User: Which surface of the S23 ribosomal protein from Saprospira does this nanobody cover?

Target sequence: MAYPNFKQSLVWQKTAGFCKALQLGLNSCEQSWYKDSLLLTASRAVNQVALGQEQFHKMAQEQYLLDARQSLSECRSMLALGLELQLLGPNIQEELEAKANEAAAVLYGLVKHLRKQSAAN

Starting nanobody: QVQLVESGGGLVQPGRSLRLSCAASGYTISDEFVAWYRQAPGKQRELVASIIDEDFIIYADSVKGRFTISRDNGKNTVYLQMNSLKPEDTAVYYCNVGFDGYWGQGTQVTVSS

Backbone model:
Amino acid sequence: MAYPNFKQSLVWQKTAGFCKALQLGLNSCEQSWYKDSLLLTASRAVNQVALGQEQFHKMAQEQYLLDARQSLSECRSMLALGLELQLLGPNIQEELEAKANEAAAVLYGLVKHLRKQSAAN
Amino acid sequence: QVQLVESGGGLVQPGRSLRLSCAASGYTISDEFVAWYRQAPGKQRELVASIIDEDFIIYADSVKGRFTISRDNGKNTVYLQMNSLKPEDTAVYYCNVGFDGYWGQGTQVTVSS
């Protein structure tokens, strides 16, 4: 059996793209605790997506995707906090939030798709 | 049983428009992920546009403002309106439904003087 190539999936690409956007957008942030925490949380979402793509059973895939979306929600909370603490400018925060929302939409869309396949009986 | 039939490709001059269609049968596309991908010779297939569900649309940066994805649930058909075409848009365009589920055969779009 060949190993799945999660890098070719849209869900991985959008989640990884958010992580890349975070790295670029946080480049000038001098508060290491904020930058490191946010990047670590975003990378967890990327890893959860990859783990989900490696599952043989779609039920197991769904839980990894839900965990990934939870990590993205944490990132969105951290982005809002960054604006409140003046660690991010409003334009950068808005841009990063839009990327997070794209990734979350793809994740939830895939979860809805998997649930429809499981409910067909 | 499931069929995706793409049409509307062709040879056009830069600056012109084309409308691609993807008619689905044996599968209902409402509430479903639908997308257009393209693949130019020697390049990897790339996402052009997608409707994730009823409320969320994603475009590749290279086509934003020029291309519009839409669907007609009554005709079970996905469209890609391509305006202001450039030579860089030359590729085989593929319709995709259900994430990894179903793919069309592809339709060639060639933009050349």
């Amino acid at each position: 059996m060949a190993y799945p190539n999660f890098k070719q999936s849209l869900v991985w690409q959008k989640t990884a793209g958010f992580c890349k956007a975070l790295q670029l957008g946080l480049n000038s942030c001098e508060q290491s605790w904020y930058k490191d925490s946010l990047l670590l949380t975003a990378s967890r979402a990327v890893n959860q997506v990859a783990l989900g793509q490696e599952q043989f059973h779609k039920m197991a895939q769904e839980q990894y995707l839900l965990d990934a979306r939870q990590s993205l929600s944490e990132c969105r909370s951290m982005l809002a906090l960054g604006l409140e603490l003046q660690l991010l400018g409003p334009n950068i925060q808005e841009e990063l939030e839009a990327k997070a929302n794209e990734a979350a939409a793809v994740l939830y869309g895939l979860v809805k798709h998997l649930r429809k396949q499981s409910a067909a009986n | 049983q499931v069929q995706l039939v793409e049409s509307g490709g062709g040879l056009v001059q830069p600056g012109r428009s084309l409308r691609l269609s993807c008619a689905a049968s044996g599968y209902t596309i409402s509430d479903e992920f639908v997308a257009w991908y393209r693949q130019a010779p020697g390049k990897q297939r790339e996402l052009v546009a997608s409707i994730i569900d009823e409320d969320f649309i994603i475009y590749a940066d290279s086509v934003k403002g020029r291309f519009t994805i839409s669907r007609d649930n009554g005709k079970n058909t996905v469209y890609l309106q391509m305006n202001s075409l450039k030579p860089e848009d030359t590729a085989v365009y593929y319709c995709n439904v259900g994430f990894d589920g179903y793919w069309g055969q592809g339709t060639q779009v060639t933009v050349s003087s």

Reply: It covers a helical surface with a nonpolar patch around target Leu10, Ala105, Val106, Gly109 and Leu110. Target Lys14 and Glu102 lie toward one end, and His113 and Lys116 toward the other. All structures and changes in binding here are computed, not measured. Numbering runs sequentially along each chain, with no antibody scheme, and each trial is compared with the template, the best design so far.

User: What does Gly101Glu do in the binder's CDR3?

Reply: It comes out ahead in the prediction and becomes the template. Glycine makes no lasting contact, whereas glutamate hydrogen-bonds to target His113 and Gln117. The gain probably comes from reaching these polar side chains with a carboxylate.

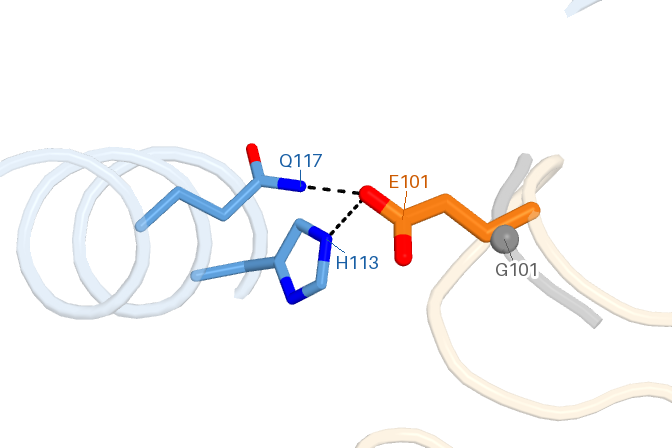
Gly101Glu beside target His113 and Gln117, with the old side chain gray, the new one orange and target residues blue. Each close-up shows one of several predicted models, with close polar atoms joined by dashes; the description keeps to bonds found in a majority of the models.

User: What about Glu32Thr + Gly98Gln + Phe99Ser?

Reply: The calculation strongly disfavors it, and the binder can no longer be placed reliably. In the template, Glu32 forms a salt bridge with target Lys116, Gly98 grazes His113, and Phe99 rests against Gly109, Leu110 and His113. Removing both a charge and an aromatic ring is plausibly costly, but no single substitution can be blamed.

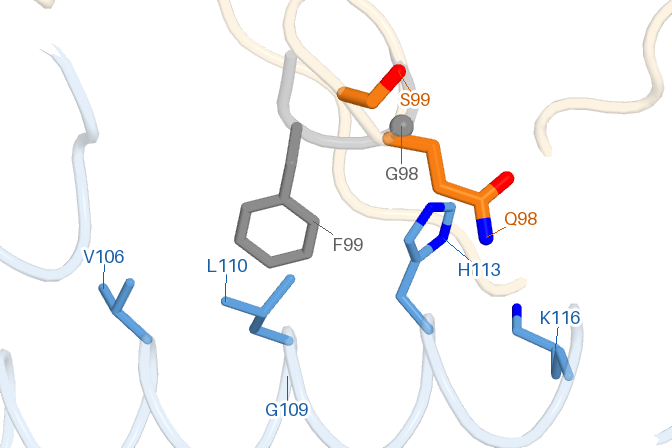
Phe99Ser and Gly98Gln laid onto the earlier pose, near target Gly109, Leu110 and His113.

User: And Ser30Asp, in CDR1?

Reply: It comes out level in the prediction, so the template stays. Serine has no stable partner, and aspartate only brushes target Lys116. Binder Glu32 settles against target His113 and binder Glu101 gains a salt bridge to target Lys58, without evident benefit.

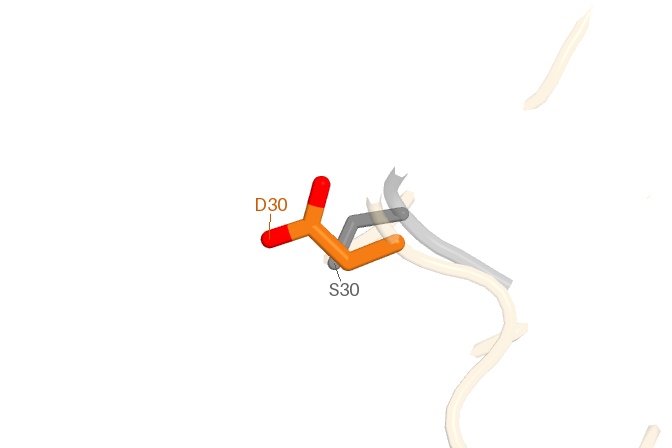
Ser30Asp, with no target residue close enough to be drawn.

User: How does Phe56Tyr + Gly98Asn + Glu101Arg fare?

Reply: It is far inferior by the score, and its placement is too uncertain to give contacts. The template's Phe56 lies against target Asn101, Glu102 and Ala105, while its Glu101 bonds to target His113 and Gln117. Arginine reverses that charge near target lysines, which may hurt, although the other substitutions could also be responsible.

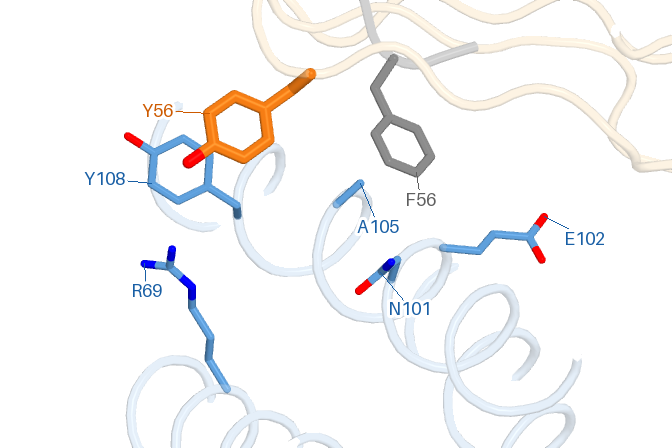
Phe56Tyr near target Asn101, Glu102 and Ala105.

User: What happens with Ile58Val in CDR2?

Reply: The variant is predicted to bind more weakly. Isoleucine touches target Lys14 and Glu102, presumably along their hydrocarbon stems. Valine, a carbon shorter, reaches only Glu102.

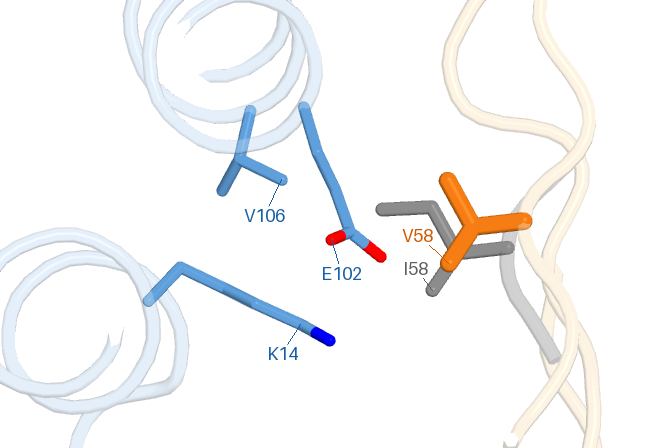
Ile58Val with target Lys14, Glu102 and Val106.

User: And Ile58Tyr?

Reply: This also comes out behind in the prediction. Tyrosine only skims target Lys14 and Glu102. The backbone hydrogen bond to target Lys116 shifts from binder Asp31 to Thr28, and binder Glu101 loses target Gln117. With both a smaller and a larger residue falling short, isoleucine's shape seems to matter.

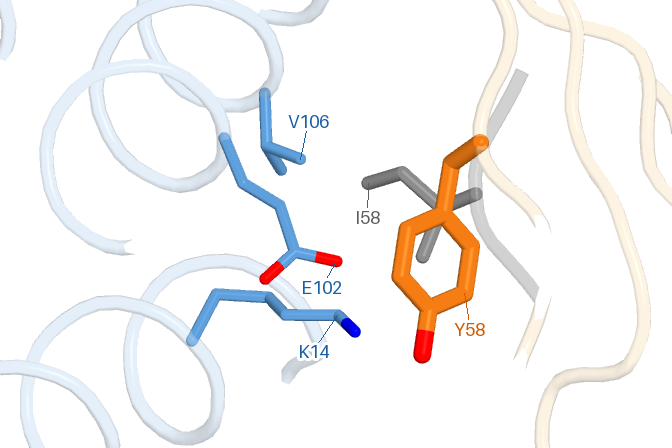
Ile58Tyr with target Lys14, Glu102 and Val106.

User: What does Asp31Ala + Glu32Gln + Gly98Ser do?

Reply: The calculation disfavors it. Ala31 keeps the backbone hydrogen bond to target Lys116, and Ser98 grazes target His113 as glycine does. Neutral Gln32, however, loses the Lys116 salt bridge, and binder Phe56 leaves target Asn101. The missing charge is a plausible cause, though it is not tested alone.

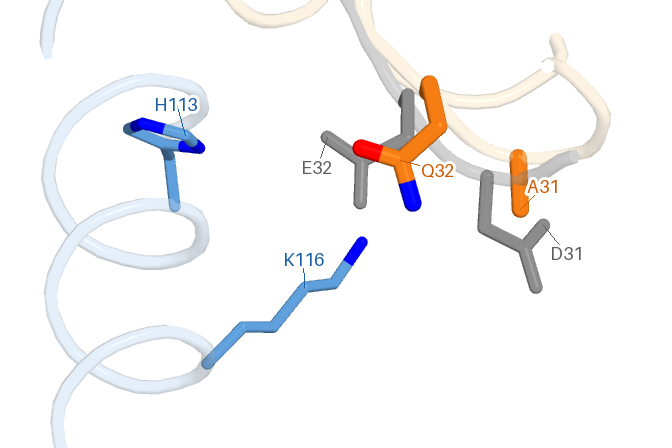
Glu32Gln and Asp31Ala near target His113 and Lys116.

User: How about Ser30Asp + Glu32Asp + Phe56Thr?

Reply: This combination is predicted to bind more tightly and becomes the template. Asp32 keeps the salt bridge to target Lys116 while also touching and hydrogen-bonding to His113. Binder Asp30 and Thr28 make backbone hydrogen bonds to Lys116 in place of Asp31, and binder Glu101 pairs with target Lys58. The smaller Thr56 retains only target Ala105.

The shorter acid may seat CDR1 more snugly. Ser30Asp alone makes little difference, but the credit cannot be divided further.

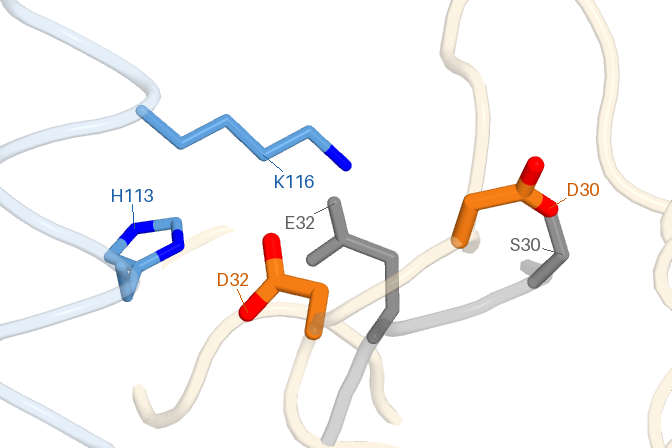
Glu32Asp and Ser30Asp beside target His113 and Lys116.

User: What is the effect of Phe33Leu in CDR1?

Reply: It is inferior by the score. Phenylalanine leans on target Leu10, which leucine hardly reaches. Binder Asp32 also loses its salt bridge to target Lys116, and binder Glu101 sits less closely against His113. Leucine appears to give up contact without finding a replacement.

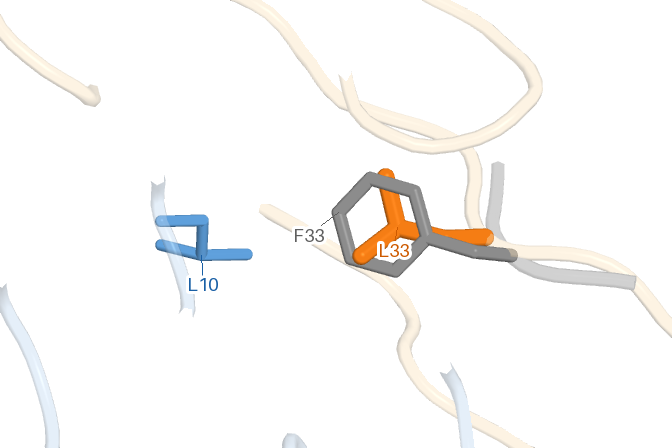
Phe33Leu next to target Leu10.

User: And Phe99Leu in CDR3?

Reply: Weaker binding is predicted. The ring covers target Gly109, Leu110 and His113, whereas leucine touches Leu10 and Leu110. Binder Tyr27, Asp100 and Tyr102 gain contacts with target His113, Ser9 and Gln117, respectively, but these do not compensate. A flat ring probably fits better over the helix surface that glycine leaves exposed.

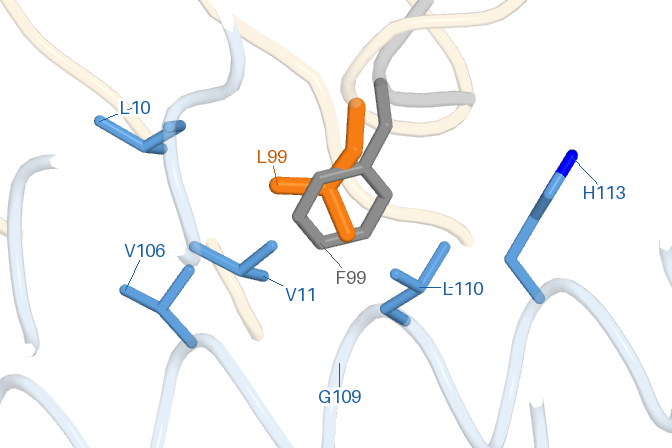
Phe99Leu among target Leu10, Gly109, Leu110 and His113.

User: What comes of Tyr27Gln + Asp30Trp + Tyr102Leu?

Reply: It falls behind in the prediction. Binder Tyr27 and Asp30 engage target Lys116, and binder Tyr102 lightly meets Gln117, but none of their replacements holds a contact. Binder Asp31 regains its backbone bond to Lys116, while Thr28 loses its own and Asp32 loses the salt bridge. Binder Ile58 also leaves target Lys14. The loosening around Lys116 may explain much of the result.

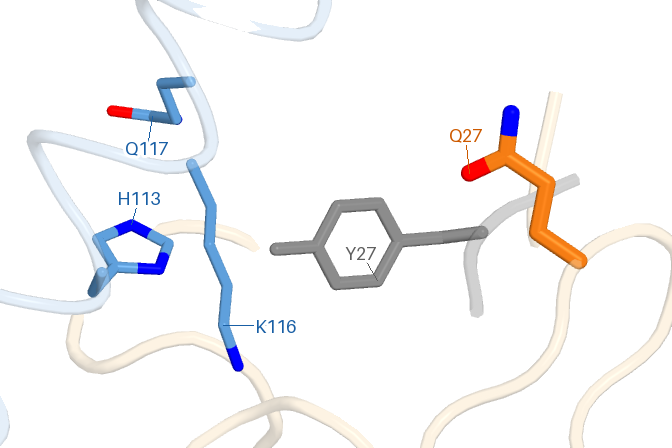
Tyr27Gln near target His113, Lys116 and Gln117.

User: How does Phe33Val compare?

Reply: The calculation favors it, so it becomes the template. Valine sits against target Gly109 instead of Leu10. Binder Phe99 leaves target His113 and picks up Leu10 and Val11, while binder Tyr102 hydrogen-bonds to target Gln117. Compact valine seems to let Phe99 take over the nonpolar contact, a rearrangement not seen with leucine. Both variants lose the salt bridge from binder Asp32, so that loss does not explain their opposite outcomes.

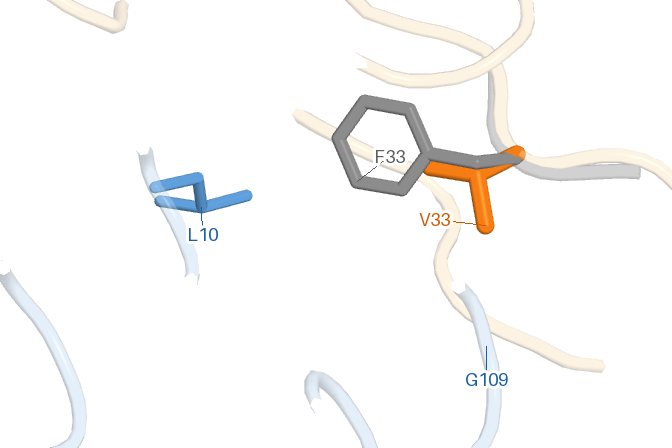
Phe33Val with target Leu10 and Gly109.

User: What about Ile52Leu in CDR2?

Reply: It is predicted to bind more weakly. Both isomers touch target Ala105 and Val106, but with leucine, binder Thr56 loses Ala105, while binder Asp32 gains contact with target Lys116. The different branching may disturb CDR2, though the contacts give no clear explanation.

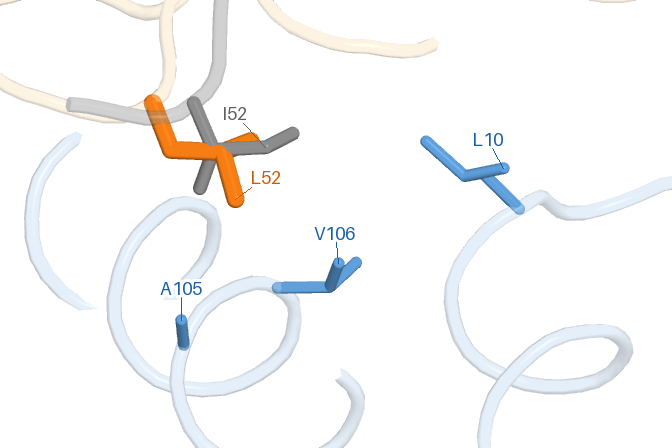
Ile52Leu with target Leu10, Ala105 and Val106.

User: And the binder's Tyr102Trp?

Reply: The score is essentially unchanged, and tyrosine stays. Its hydrogen bond to target Gln117 gives way to a larger ring lying against His113 and Gln117, apparently an even trade.

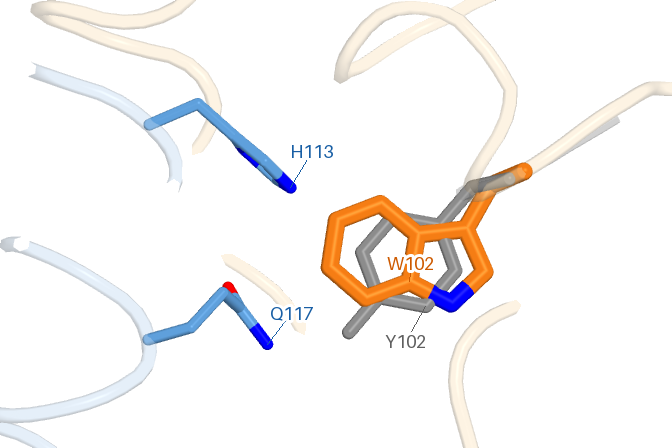
Tyr102Trp beside target His113 and Gln117.

User: What does Thr28Ala + Asp30Ser + Glu101Asp do?

Reply: It roughly ties in the prediction and is not carried forward. Ala28 and Ser30 preserve the bonds to target Lys116, which run through their backbones. Binder Asp101 lies less closely against target His113 but keeps the hydrogen bond and forms a salt bridge with Lys58. Binder Gly98 adds a backbone bond to His113.

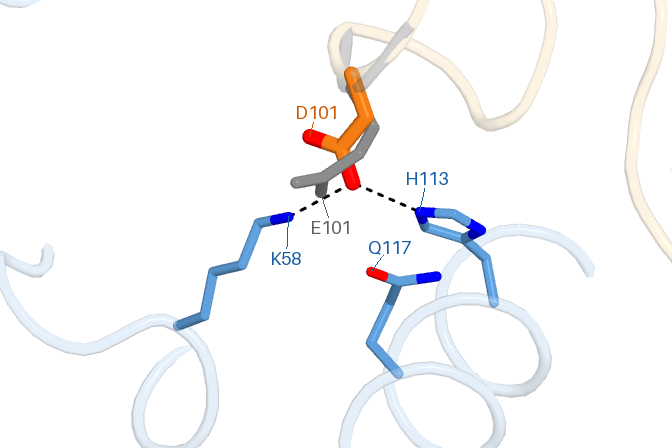
Glu101Asp with target Lys58, His113 and Gln117.

User: How does Asp53Ile in CDR2 fare?

Reply: It is disfavored by the calculation. Aspartate lies just within reach of target Ala105 and Lys112, while isoleucine presses against Ala105 and Tyr108. The closer contact does not explain the loss, but removing a negative charge near Lys112 might.

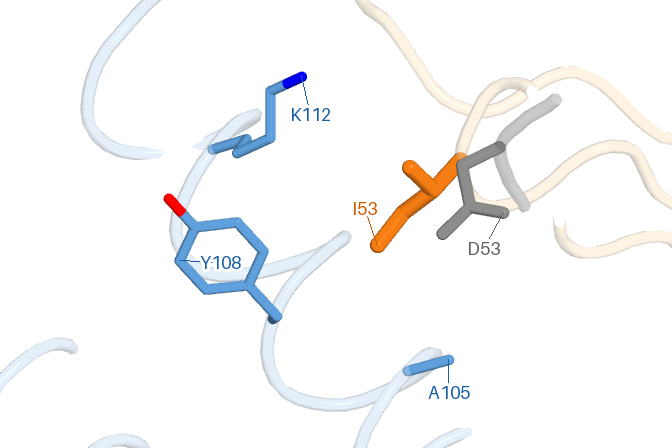
Asp53Ile near target Ala105, Tyr108 and Lys112.

User: Which design is best overall?

Reply: The template carrying Ser30Asp + Glu32Asp + Phe33Val + Phe56Thr + Gly101Glu. It comes out far ahead of the start in the prediction, with a confidently modelled interface.

Final nanobody: QVQLVESGGGLVQPGRSLRLSCAASGYTIDDDVVAWYRQAPGKQRELVASIIDEDTIIYADSVKGRFTISRDNGKNTVYLQMNSLKPEDTAVYYCNVGFDEYWGQGTQVTVSS

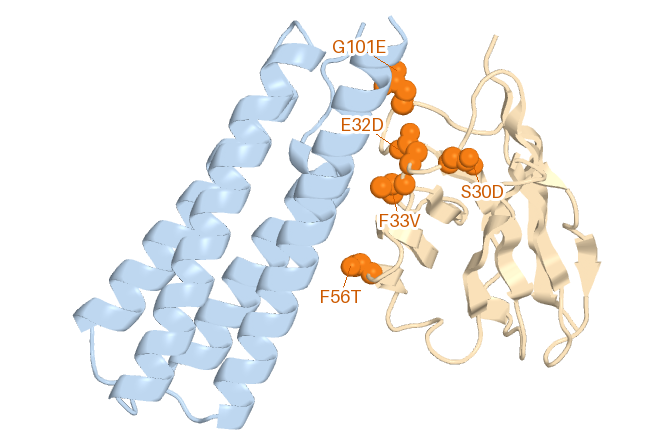
The final complex, with the target pale blue, the binder pale orange and side chains that differ from the start as orange spheres.

User: So what does this target want from a binder?

Reply: The predictions favor well-fitted nonpolar side chains on the central patch. Binder Phe99 spreads over target Leu10, Val11, Val106, Gly109 and Leu110, with a compact valine beside it at binder position 33. Isoleucine is preferred at binder position 52, against target Ala105 and Val106, and at 58, against target Lys14 and Glu102. A small threonine suffices at binder position 56.

At the polar end, they favor acids at binder positions 32 and 101, hydrogen-bonded to target His113. Binder Tyr27 and the backbone at 28 and 30 hold target Lys116, and those backbone bonds tolerate other small side chains. Tyrosine or tryptophan at binder position 102 serves for target Gln117.

The calculations argue against leucine at binder positions 33, 52 and 99, valine or tyrosine at 58, and isoleucine in place of Asp53. Removing the charge at 32 or reversing it at 101 also looks unfavorable, though that evidence comes only from combined substitutions.